User: The target is a glutaredoxin from Muldoonvirus, possibly just one domain of it, and the binder is an antibody Fv.

Target: MIKVYGLPKRVENCYACKRTRQVLDALGVEYKYHEIYEMAGVISWKPGMRAVMQEARAVHGHSSVPLVYSGDTYVGGLRKLLEHLESLGYDTDI

Starting design: VH: EVQLVESGPSLVKPSQTLSLTCSVTGDSITDDIWNWIRKFPGNKLEFMGYIFPPEIILYKPSLKSRISITRDTSKNQYFLQLNSVTAEDTATYYCARISFDDDGRDTGMDYWGQGTSVTVSS VL: DIQMTQTTSSLSASLGDGITISCRASQDVGIYLNWYQQKPDGTVKLLIYYASNLQSGVPSRFSGSGSGTDYSLTISNLEQEDIATYFCQQMTYRSVTFGGGTKLEIK

Computed backbone of the complex, before any changes:
Amino acid sequence: MIKVYGLPKRVENCYACKRTRQVLDALGVEYKYHEIYEMAGVISWKPGMRAVMQEARAVHGHSSVPLVYSGDTYVGGLRKLLEHLESLGYDTDI
Amino acid sequence: EVQLVESGPSLVKPSQTLSLTCSVTGDSITDDIWNWIRKFPGNKLEFMGYIFPPEIILYKPSLKSRISITRDTSKNQYFLQLNSVTAEDTATYYCARISFDDDGRDTGMDYWGQGTSVTVSS
Amino acid sequence: DIQMTQTTSSLSASLGDGITISCRASQDVGIYLNWYQQKPDGTVKLLIYYASNLQSGVPSRFSGSGSGTDYSLTISNLEQEDIATYFCQQMTYRSVTFGGGTKLEIK
């Protein structure tokens, strides 16, 4: 199960987050998209998401979105996800 | 403990670009929401925009065509550029932080710089 | 855009008095309303966020109330240090606007 952590879909400020969903949808790869913020006030963290992003920074040096895991295994951002999918036999040139 | 300090020119000629720096100590600029506000003669405050690293930037719509907010994380600084200034841009410019409480909710602007006065004149 | 109105631009009060400062929004801003103090030296402090939450380090004699379009800042037991201008502010993802300010003087 691919887990993707990214910006709220309605904000659409993150090309890489959007492209990640587009590629996974087009390839038929099952995934869950976790929005890390909600638009309450200016911006507020969704429960548990601040801890997820802090751990990724501390353990993997990952400070950006999207943040991608395969199960519990760290994958990275969009580029690393494409490499991961290609290693599994998917054609990511879409 | 958190401190914000505005710096830049006090006098800018019309049609030029105003460039200001906010230097931050006591917090990492990668962690919170960083704002620019100005106060006009007559004491009216105007929000100009914010940057929330890494990807979220908001500008006041009336300024959108001529404003840019950027950052340099290695210096722990963020910046304001305001293009094509006129006398109406004469103001005191403030930088300010919005942080998060223990529940992850954003706060108000909890720390402000002292402000830097900018005059736009020939 | 959302306009914030503080109809009283100046107030005079005596030490030890209680006062209320009003703020009205041009549309419903819910709980997303903050209050600031700017002292004569220019120093700005956050007093209240989300309409009624007291910021850490702010004396309990400050309180905020209201919802929808009508908001109030109440200061009890006025002290000399409370001489300042008070601003309300609505703050949302797409819009941040300030009221015109209310200057408090101690007579």
């Amino acid at each position: 199960m691919i887990k993707v952590y990214g910006l709220p879909k309605r904000v659409e400020n993150c090309y890489a987050c959007k492209r990640t969903r587009q590629v996974l949808d087009a390839l038929g790869v099952e995934y869950k998209y976790h929005e890390i913020y909600e638009m309450a006030g200016v911006i507020s963290w969704k429960p548990g998401m601040r801890a997820v992003m802090q751990e990724a920074r501390a353990v993997h040096g990952h400070s950006s979105v999207p943040l991608v895991y395969s199960g519990d295994t760290y994958v990275g951002g969009l580029r690393k996800l494409l490499e991961h999918l290609e290693s599994l036999g998917y054609d990511t040139d879409i | 403990e958190v401190q914000l300090v505005e710096s830049g020119p006090s006098l800018v000629k019309p049609s030029q670009t105003l460039s200001l720096t906010c230097s931050v100590t006591g917090d990492s600029i990668t962690d919170d929401i960083w704002n620019w506000i100005r106060k006009f003669p007559g004491n009216k405050l105007e929000f100009m925009g914010y940057i929330f690293p890494p990807e979220i930037i908001l500008y006041k719509p009336s300024l959108k065509s001529r404003i840019s907010i950027t950052r340099d994380t290695s210096k722990n600084q963020y910046f304001l550029q305001l293009n094509s200034v006129t006398a109406e841009d004469t103001a005191t410019y403030y930088c300010a932080r919005i942080s998060f409480d223990d529940d992850g909710r954003d706060t108000g602007m909890d720390y402000w710089g002292q402000g830097t006065s900018v005059t736009v004149s020939s | 855009d959302i306009q914030m109105t503080q109809t009283t631009s100046s107030l005079s009060a005596s030490l030890g008095d209680g006062i209320t400062i009003s703020c009205r929004a041009s549309q419903d801003v819910g709980i997303y309303l903050n209050w600031y103090q700017q002292k004569p030296d220019g120093t700005v402090k956050l007093l209240i966020y989300y309409a009624s939450n007291l910021q850490s380090g702010v004396p309990s004699r400050f309180s905020g109330s209201g919802s929808g379009t009508d908001y109030s800042l109440t200061i009890s037991n006025l002290e000399q240090e409370d001489i300042a201008t008070y601003f309300c502010q609505q703050m949302t993802y797409r819009s941040v606007t300030f009221g015109g300010g209310t200057k408090l003087e101690i007579k």

Where does the antibody sit?

Reply: Mainly on the target's loop from Tyr37 to Trp45, with further contacts at Leu7, Val11 and the helical Arg57. Antibody residues carry H: or L: for heavy or light chain, target residues have no prefix, and numbering is sequential along each chain. All structures and binding outcomes here are predictions, with no measurements behind them.

User: The first variant pairs H:Asp106→Ser with L:Tyr50→Phe. The aspartate, in CDR-H3, lies against Gly41 to Ile43 and hydrogen-bonds along the loop; the tyrosine grazes Ala40, Gly41 and Ser44. What happens?

Reply: Computed binding goes up, and both are kept. H:Ser106 hydrogen-bonds to the Ile43 backbone, and L:Phe50 packs against Val42. A small, neutral residue may suit this uncharged loop, though either substitution could be responsible.

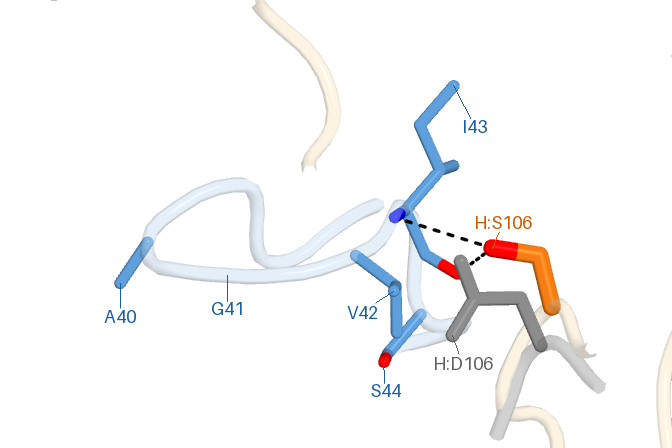
H:Asp106→Ser beside Ala40 to Ser44, with the old side chain gray, the new one orange and target residues blue. Dashes in these pictures mark polar contacts in a single prediction; only those that persist from model to model count as bonds in the text.

User: What about L:Tyr93→Trp? This CDR-L3 tyrosine touches Val11, Met39 and Ile43 and hydrogen-bonds to Arg10 and the Gly41 backbone.

Reply: It is predicted to bind more tightly and becomes the best design so far. Tryptophan gives up Arg10, keeps the rest and adds a hydrogen bond to the Met39 backbone. Its broad ring and NH donor probably suit a hydrophobic patch edged by exposed backbone.

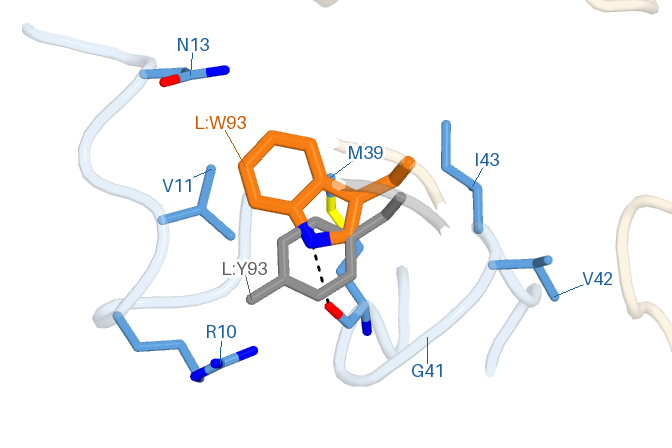
L:Tyr93→Trp among Arg10, Val11, Met39, Gly41 and Ile43.

User: And H:Phe52→Leu with H:Asp102→Glu? The phenylalanine rests on Tyr37 and Ile43; the aspartate has no lasting contact.

Reply: Computed binding is about level, so neither is kept. Leucine reaches the same partners and glutamate stays unengaged, which may explain why little changes.

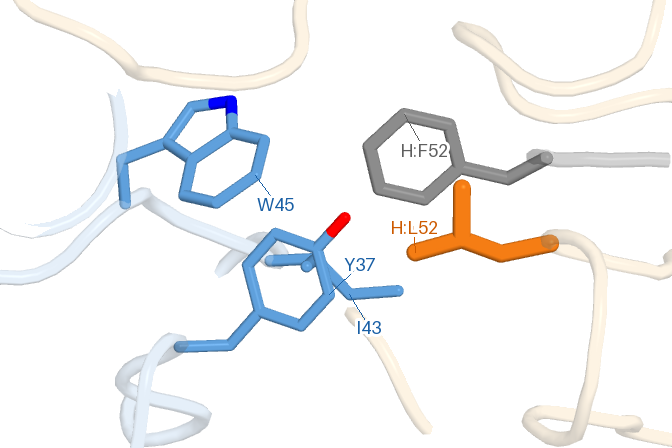
H:Phe52→Leu near Tyr37, Ile43 and Trp45.

User: How does L:Trp93→Leu fare, replacing the ring against Val11, Met39 and Ile43?

Reply: It is inferior by the score. Leucine packs along Met39 to Ile43 and retains the Gly41 backbone bond, but loses Val11 and the hydrogen bond to Met39. It probably lacks the reach, and it has no side-chain donor.

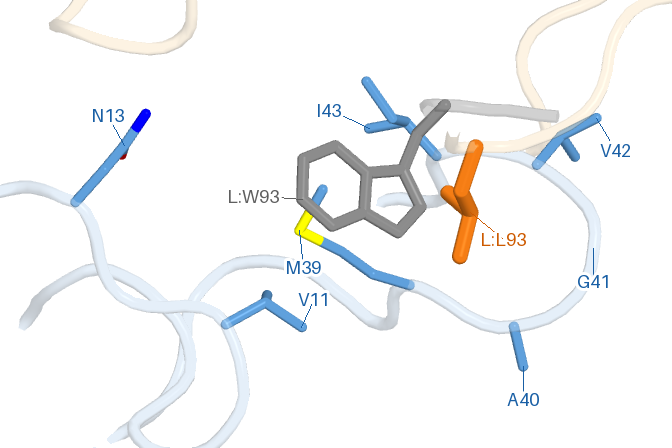
L:Trp93→Leu with Val11 and Met39 to Ile43.

User: Next is H:Asp31→Leu with L:Phe50→Leu. The aspartate forms a salt bridge with Arg57, and the phenylalanine contacts Val42.

Reply: The pair is predicted to be harmless, but brings no gain and is dropped. The leucines pack on Arg57 and Val42 respectively. New packing may offset the lost salt bridge and the hydrogen bond that H:Thr30 no longer makes to Arg57.

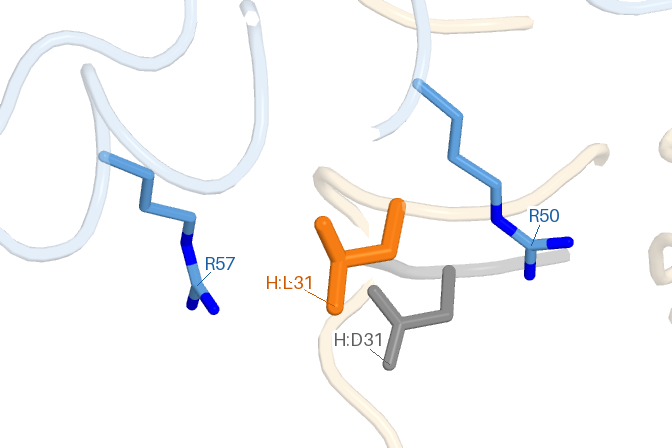
H:Asp31→Leu near Arg50 and Arg57.

User: What if that salt-bridging residue changes alone, as H:Asp31→Trp?

Reply: Computed binding goes down. Tryptophan settles against Trp45, Met53 and Ser63 instead of Arg57, and H:Thr30 loses its Arg57 bond while H:Ser28 gains one. The bulky ring seems to force a less favorable arrangement.

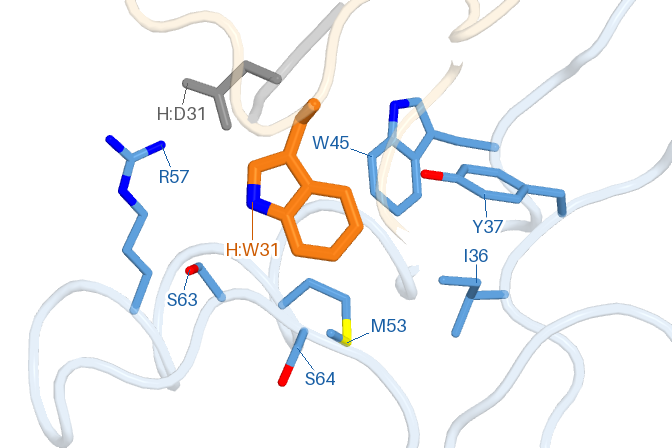
H:Asp31→Trp near Trp45, Met53, Arg57 and Ser63, with the old binder laid onto the new pose.

User: Consider H:Ile33→Met with L:Phe50→Trp. The isoleucine only brushes Ile43, while the phenylalanine sits on Val42.

Reply: This variant is predicted to bind more weakly. Methionine now packs against Ile43, but tryptophan hardly reaches Val42. The larger ring may fit poorly, though its effect cannot be separated from the methionine's.

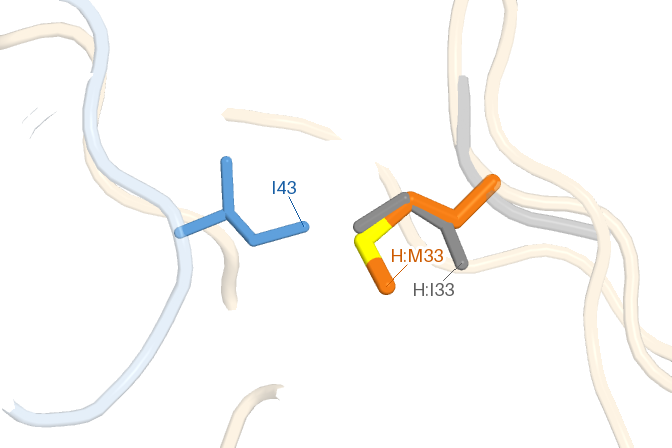
H:Ile33→Met beside Ile43.

User: In CDR-H3, H:Phe100 lies against Ile43 and Trp45, and H:Gly104 pairs backbone to backbone with Trp45. What do H:Phe100→Leu and H:Gly104→Tyr do?

Reply: Together they are predicted to destabilize the complex greatly. The backbone bond survives, and leucine touches Trp45 but loses Ile43. Reduced hydrophobic cover is a plausible cause; replacing a flexible glycine might also strain the loop.

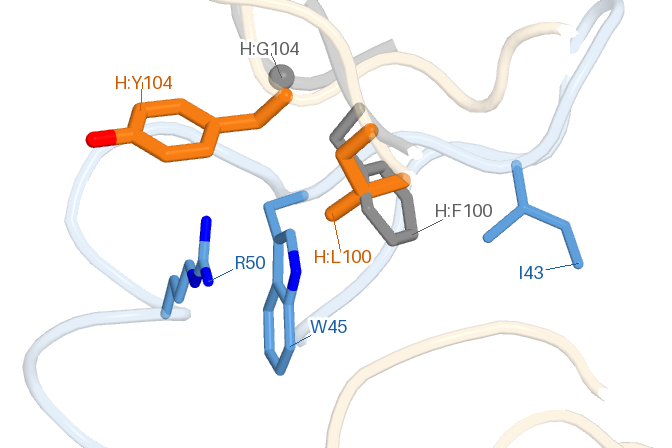
H:Phe100→Leu and H:Gly104→Tyr near Ile43, Trp45 and Arg50.

User: Take H:Phe52→Met, H:Pro54→Lys and H:Arg105→Trp. The phenylalanine contacts Tyr37 and Ile43, the proline skims Ser63 and Ser64, and the arginine skims Val42 to Ser44.

Reply: Computed binding falls. Methionine keeps both partners, lysine bonds to the Ser63 backbone and touches Ser64 and Val65, and tryptophan packs on Val42 and Ser44. These gains do not explain the decline, though H:Glu55 loses Val65 and H:Ile56 loses Met39.

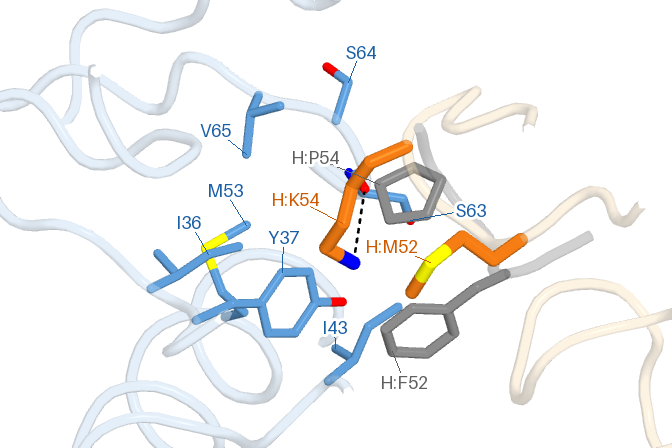
H:Pro54→Lys and H:Phe52→Met with Tyr37, Ile43 and Ser63 to Val65.

User: What of H:Ile33→Leu, H:Phe100→Thr, H:Gly104→Pro and L:Tyr32→Thr? In order, the originals graze Ile43, cover Ile43 and Trp45, bond to the Trp45 backbone, and cover Gly41 and Val42.

Reply: The result is far inferior by the score, and no reliable pose emerges, so new contacts cannot be assigned. Removing both aromatic rings while adding proline, which has no backbone NH, may disturb too much at once.

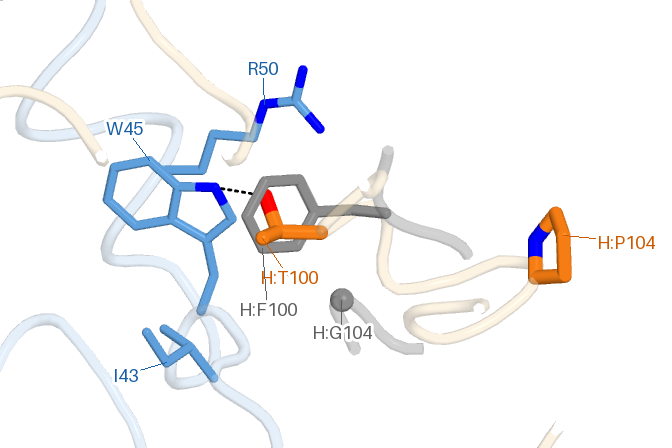
H:Phe100→Thr and H:Gly104→Pro with Ile43, Trp45 and Arg50.

User: Now H:Asp31→Tyr, H:Ile56→Met, L:Tyr32→Leu and L:Trp93→Phe. The aspartate pairs with Arg57, the isoleucine touches Tyr37 and Met39, the tyrosine Gly41 and Val42, and the tryptophan Val11, Met39 and Ile43.

Reply: The combination is predicted to be harmful. H:Tyr31 hydrogen-bonds to Arg57 without a salt bridge, H:Met56 loses Tyr37, and L:Leu32 keeps its partners. L:Phe93 loses Val11 and the Met39 hydrogen bond, just as leucine does there, making it a likely contributor.

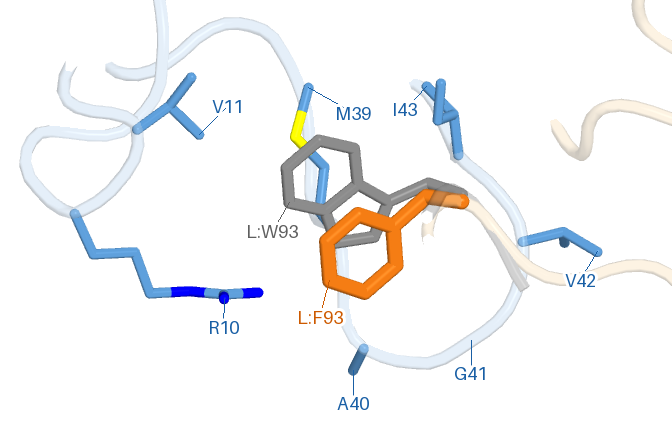
L:Trp93→Phe among Val11 and Met39 to Ile43.

User: And H:Phe52→Leu by itself, at the contact with Tyr37 and Ile43?

Reply: Computed binding is essentially unchanged, and the best design so far stands. Leucine keeps both contacts, suggesting that this position needs no aromatic ring.

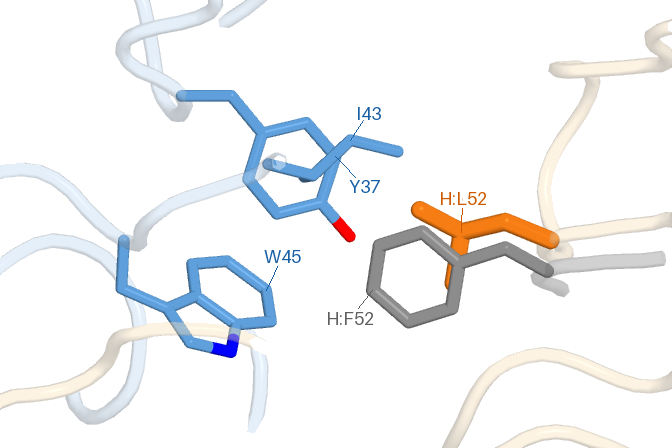
H:Phe52→Leu beside Tyr37, Ile43 and Trp45.

User: How about H:Glu55→Ile, H:Asp103→Glu and H:Ser106→Glu? The glutamate lies on Leu7 and Val65, the aspartate brushes Trp45, and the serine bonds to the Ile43 backbone.

Reply: The prediction is weaker binding. Isoleucine adds Cys14, H:Glu103 still only brushes Trp45, and H:Glu106 keeps the backbone bonds while packing on Val42 and Ile43. The contacts show no obvious loss; putting charge back against the hydrophobic loop may be the cost.

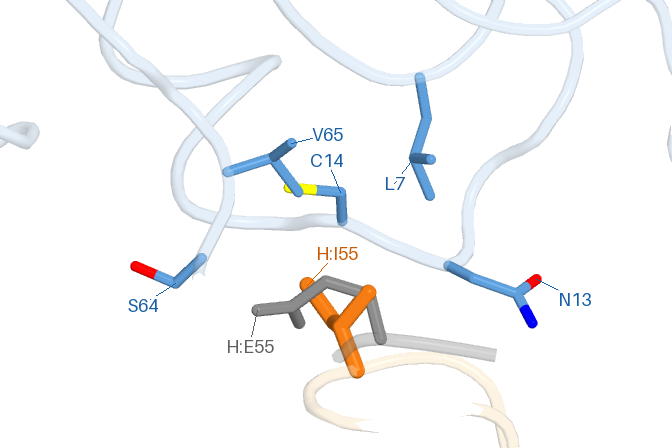
H:Glu55→Ile with Leu7, Cys14 and Val65.

User: What does H:Phe100→Leu do alone, where the ring covers Ile43 and Trp45?

Reply: Computed binding drops sharply. Leucine makes only glancing contact with Ile43, Trp45 and Arg50, and H:Ser106 loses its backbone-to-backbone bond with Ile43. The ring probably both fills this space and steadies CDR-H3. This substitution could also account for the large loss seen alongside H:Gly104→Tyr.

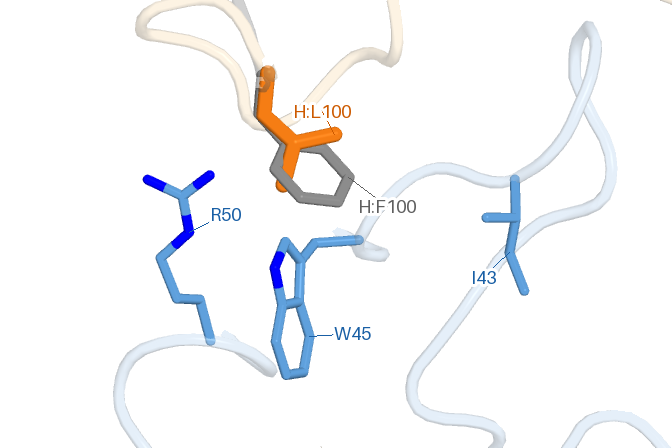
H:Phe100→Leu near Ile43, Trp45 and Arg50.

User: Another variant has H:Asp31→Leu, H:Ile56→Met and L:Tyr32→Trp. The originals meet, respectively, Arg57; Tyr37 and Met39; and Gly41 and Val42.

Reply: It is predicted to destabilize the complex. Leucine packs on Arg57, methionine trades Tyr37 for Leu7, and tryptophan keeps the tyrosine's partners. Since H:Leu31 is tolerated in an earlier pair, the other substitutions are likelier causes.

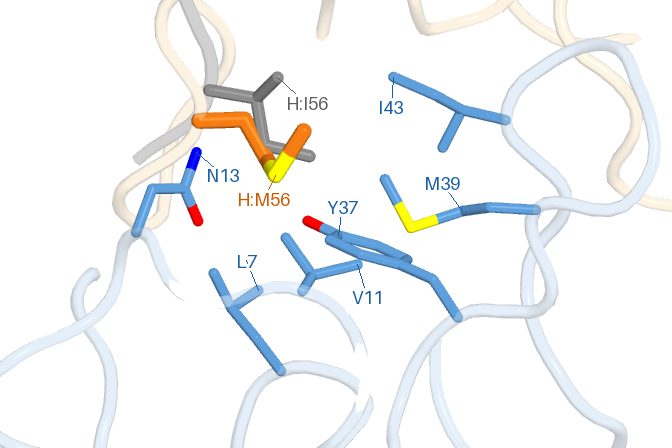
H:Ile56→Met with Leu7, Tyr37 and Met39.

User: What comes of H:Glu55→Gly, H:Leu58→Phe and L:Arg94→Asn? Only the glutamate has steady contacts, with Leu7 and Val65.

Reply: This is superior by the score, and all three carry forward. None of the new residues holds a steady contact. Elsewhere, H:Asp32 gains a salt bridge and H:Asp31 a backbone hydrogen bond, both with the target's Arg50, while H:Ile56 leaves Tyr37 and Met39. The benefit looks indirect, perhaps because glycine lets CDR-H2 resettle.

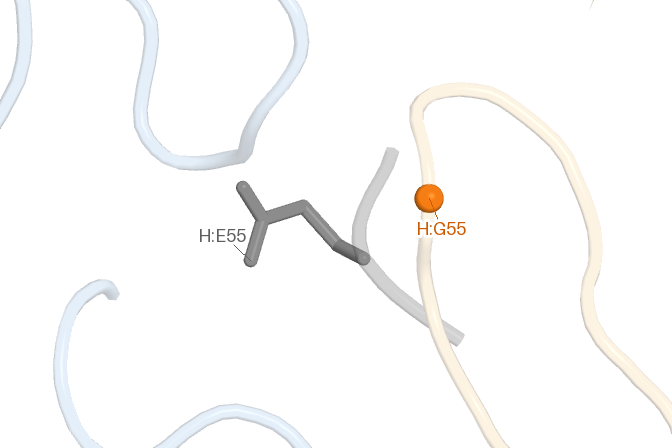
H:Glu55→Gly, with the old binder laid onto the new pose and no target residue close enough to draw.

User: And H:Gly104→Asp with H:Ser106→Lys? These residues hydrogen-bond to the backbone of Trp45 and Ile43, respectively.

Reply: They are predicted to be very harmful. Neither new residue keeps a steady contact, and the recently gained bonds to Arg50 vanish. Larger, charged side chains probably keep CDR-H3 from lying along the target's backbone.

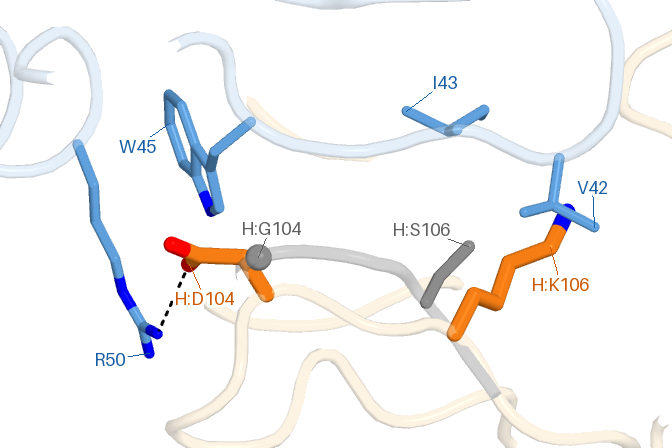
H:Ser106→Lys and H:Gly104→Asp with Val42, Ile43, Trp45 and Arg50.

User: Then H:Ile29→Leu, H:Phe52→Leu, H:Ile56→Val and L:Phe50→Tyr. H:Ile29 has no steady partner, H:Phe52 now touches Tyr37, Met39 and Ile43, H:Ile56 touches Leu7 and Val65, and L:Phe50 touches Val42.

Reply: Computed binding goes up, and the set is kept. H:Leu29 stays unengaged and L:Tyr50 retains Val42. H:Leu52 moves to Leu7, H:Val56 packs on Leu7, Asn13 and Cys14, and H:Pro54 picks up Tyr37, although the Arg50 bonds are lost. Smaller side chains may let CDR-H2 seat more snugly, but no single substitution can be credited.

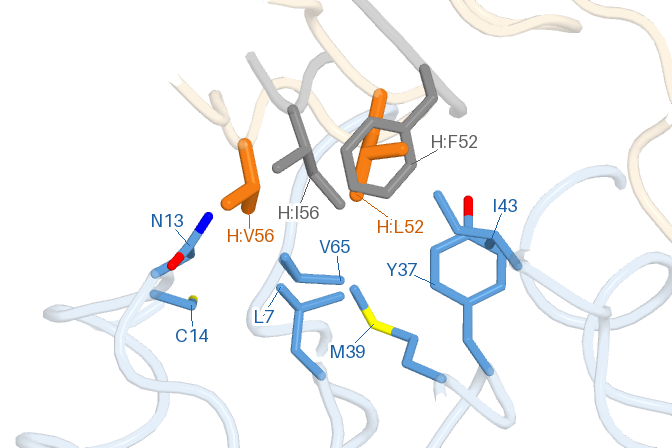
H:Ile56→Val and H:Phe52→Leu near Leu7, Asn13, Cys14 and Tyr37.

User: Which design is best overall?

Reply: That last variant, which is far superior to the start by the score and has a confidently predicted interface.

Final design: VH: EVQLVESGPSLVKPSQTLSLTCSVTGDSLTDDIWNWIRKFPGNKLEFMGYILPPGVIFYKPSLKSRISITRDTSKNQYFLQLNSVTAEDTATYYCARISFDDDGRSTGMDYWGQGTSVTVSS VL: DIQMTQTTSSLSASLGDGITISCRASQDVGIYLNWYQQKPDGTVKLLIYYASNLQSGVPSRFSGSGSGTDYSLTISNLEQEDIATYFCQQMTWNSVTFGGGTKLEIK

It carries H:Ile29→Leu, H:Phe52→Leu, H:Glu55→Gly, H:Ile56→Val, H:Leu58→Phe, H:Asp106→Ser, L:Tyr93→Trp and L:Arg94→Asn, with L:Tyr50 restored.

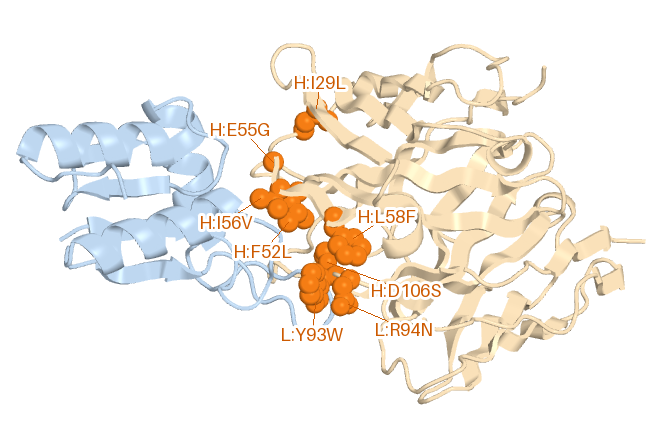
The whole final complex, with the target pale blue, the binder pale orange and side chains that differ from the start as orange spheres.

User: So what does this target want from a binder?

Reply: The predictions favor gripping the Met39 to Trp45 loop with aromatic rings and backbone hydrogen bonds. The best-supported choices, each tested singly, are H:Phe100 over Ile43 and Trp45, and L:Trp93 reaching Val11 and bonding to Met39. Small, neutral H:Gly104 and H:Ser106 lie along the backbone, while L:Tyr32 and L:Tyr50 cover Val42.

With less certainty, they favor compact hydrophobic residues at H:52 and H:56 near Leu7, and glycine at H:55. H:Asp31 suits Arg57, though its salt bridge appears replaceable.

They disfavor leucine at H:100 or L:93, tryptophan at H:31 and, judging from combined substitutions, charge at H:104 or H:106. Added contacts alone do not ensure tighter predicted binding.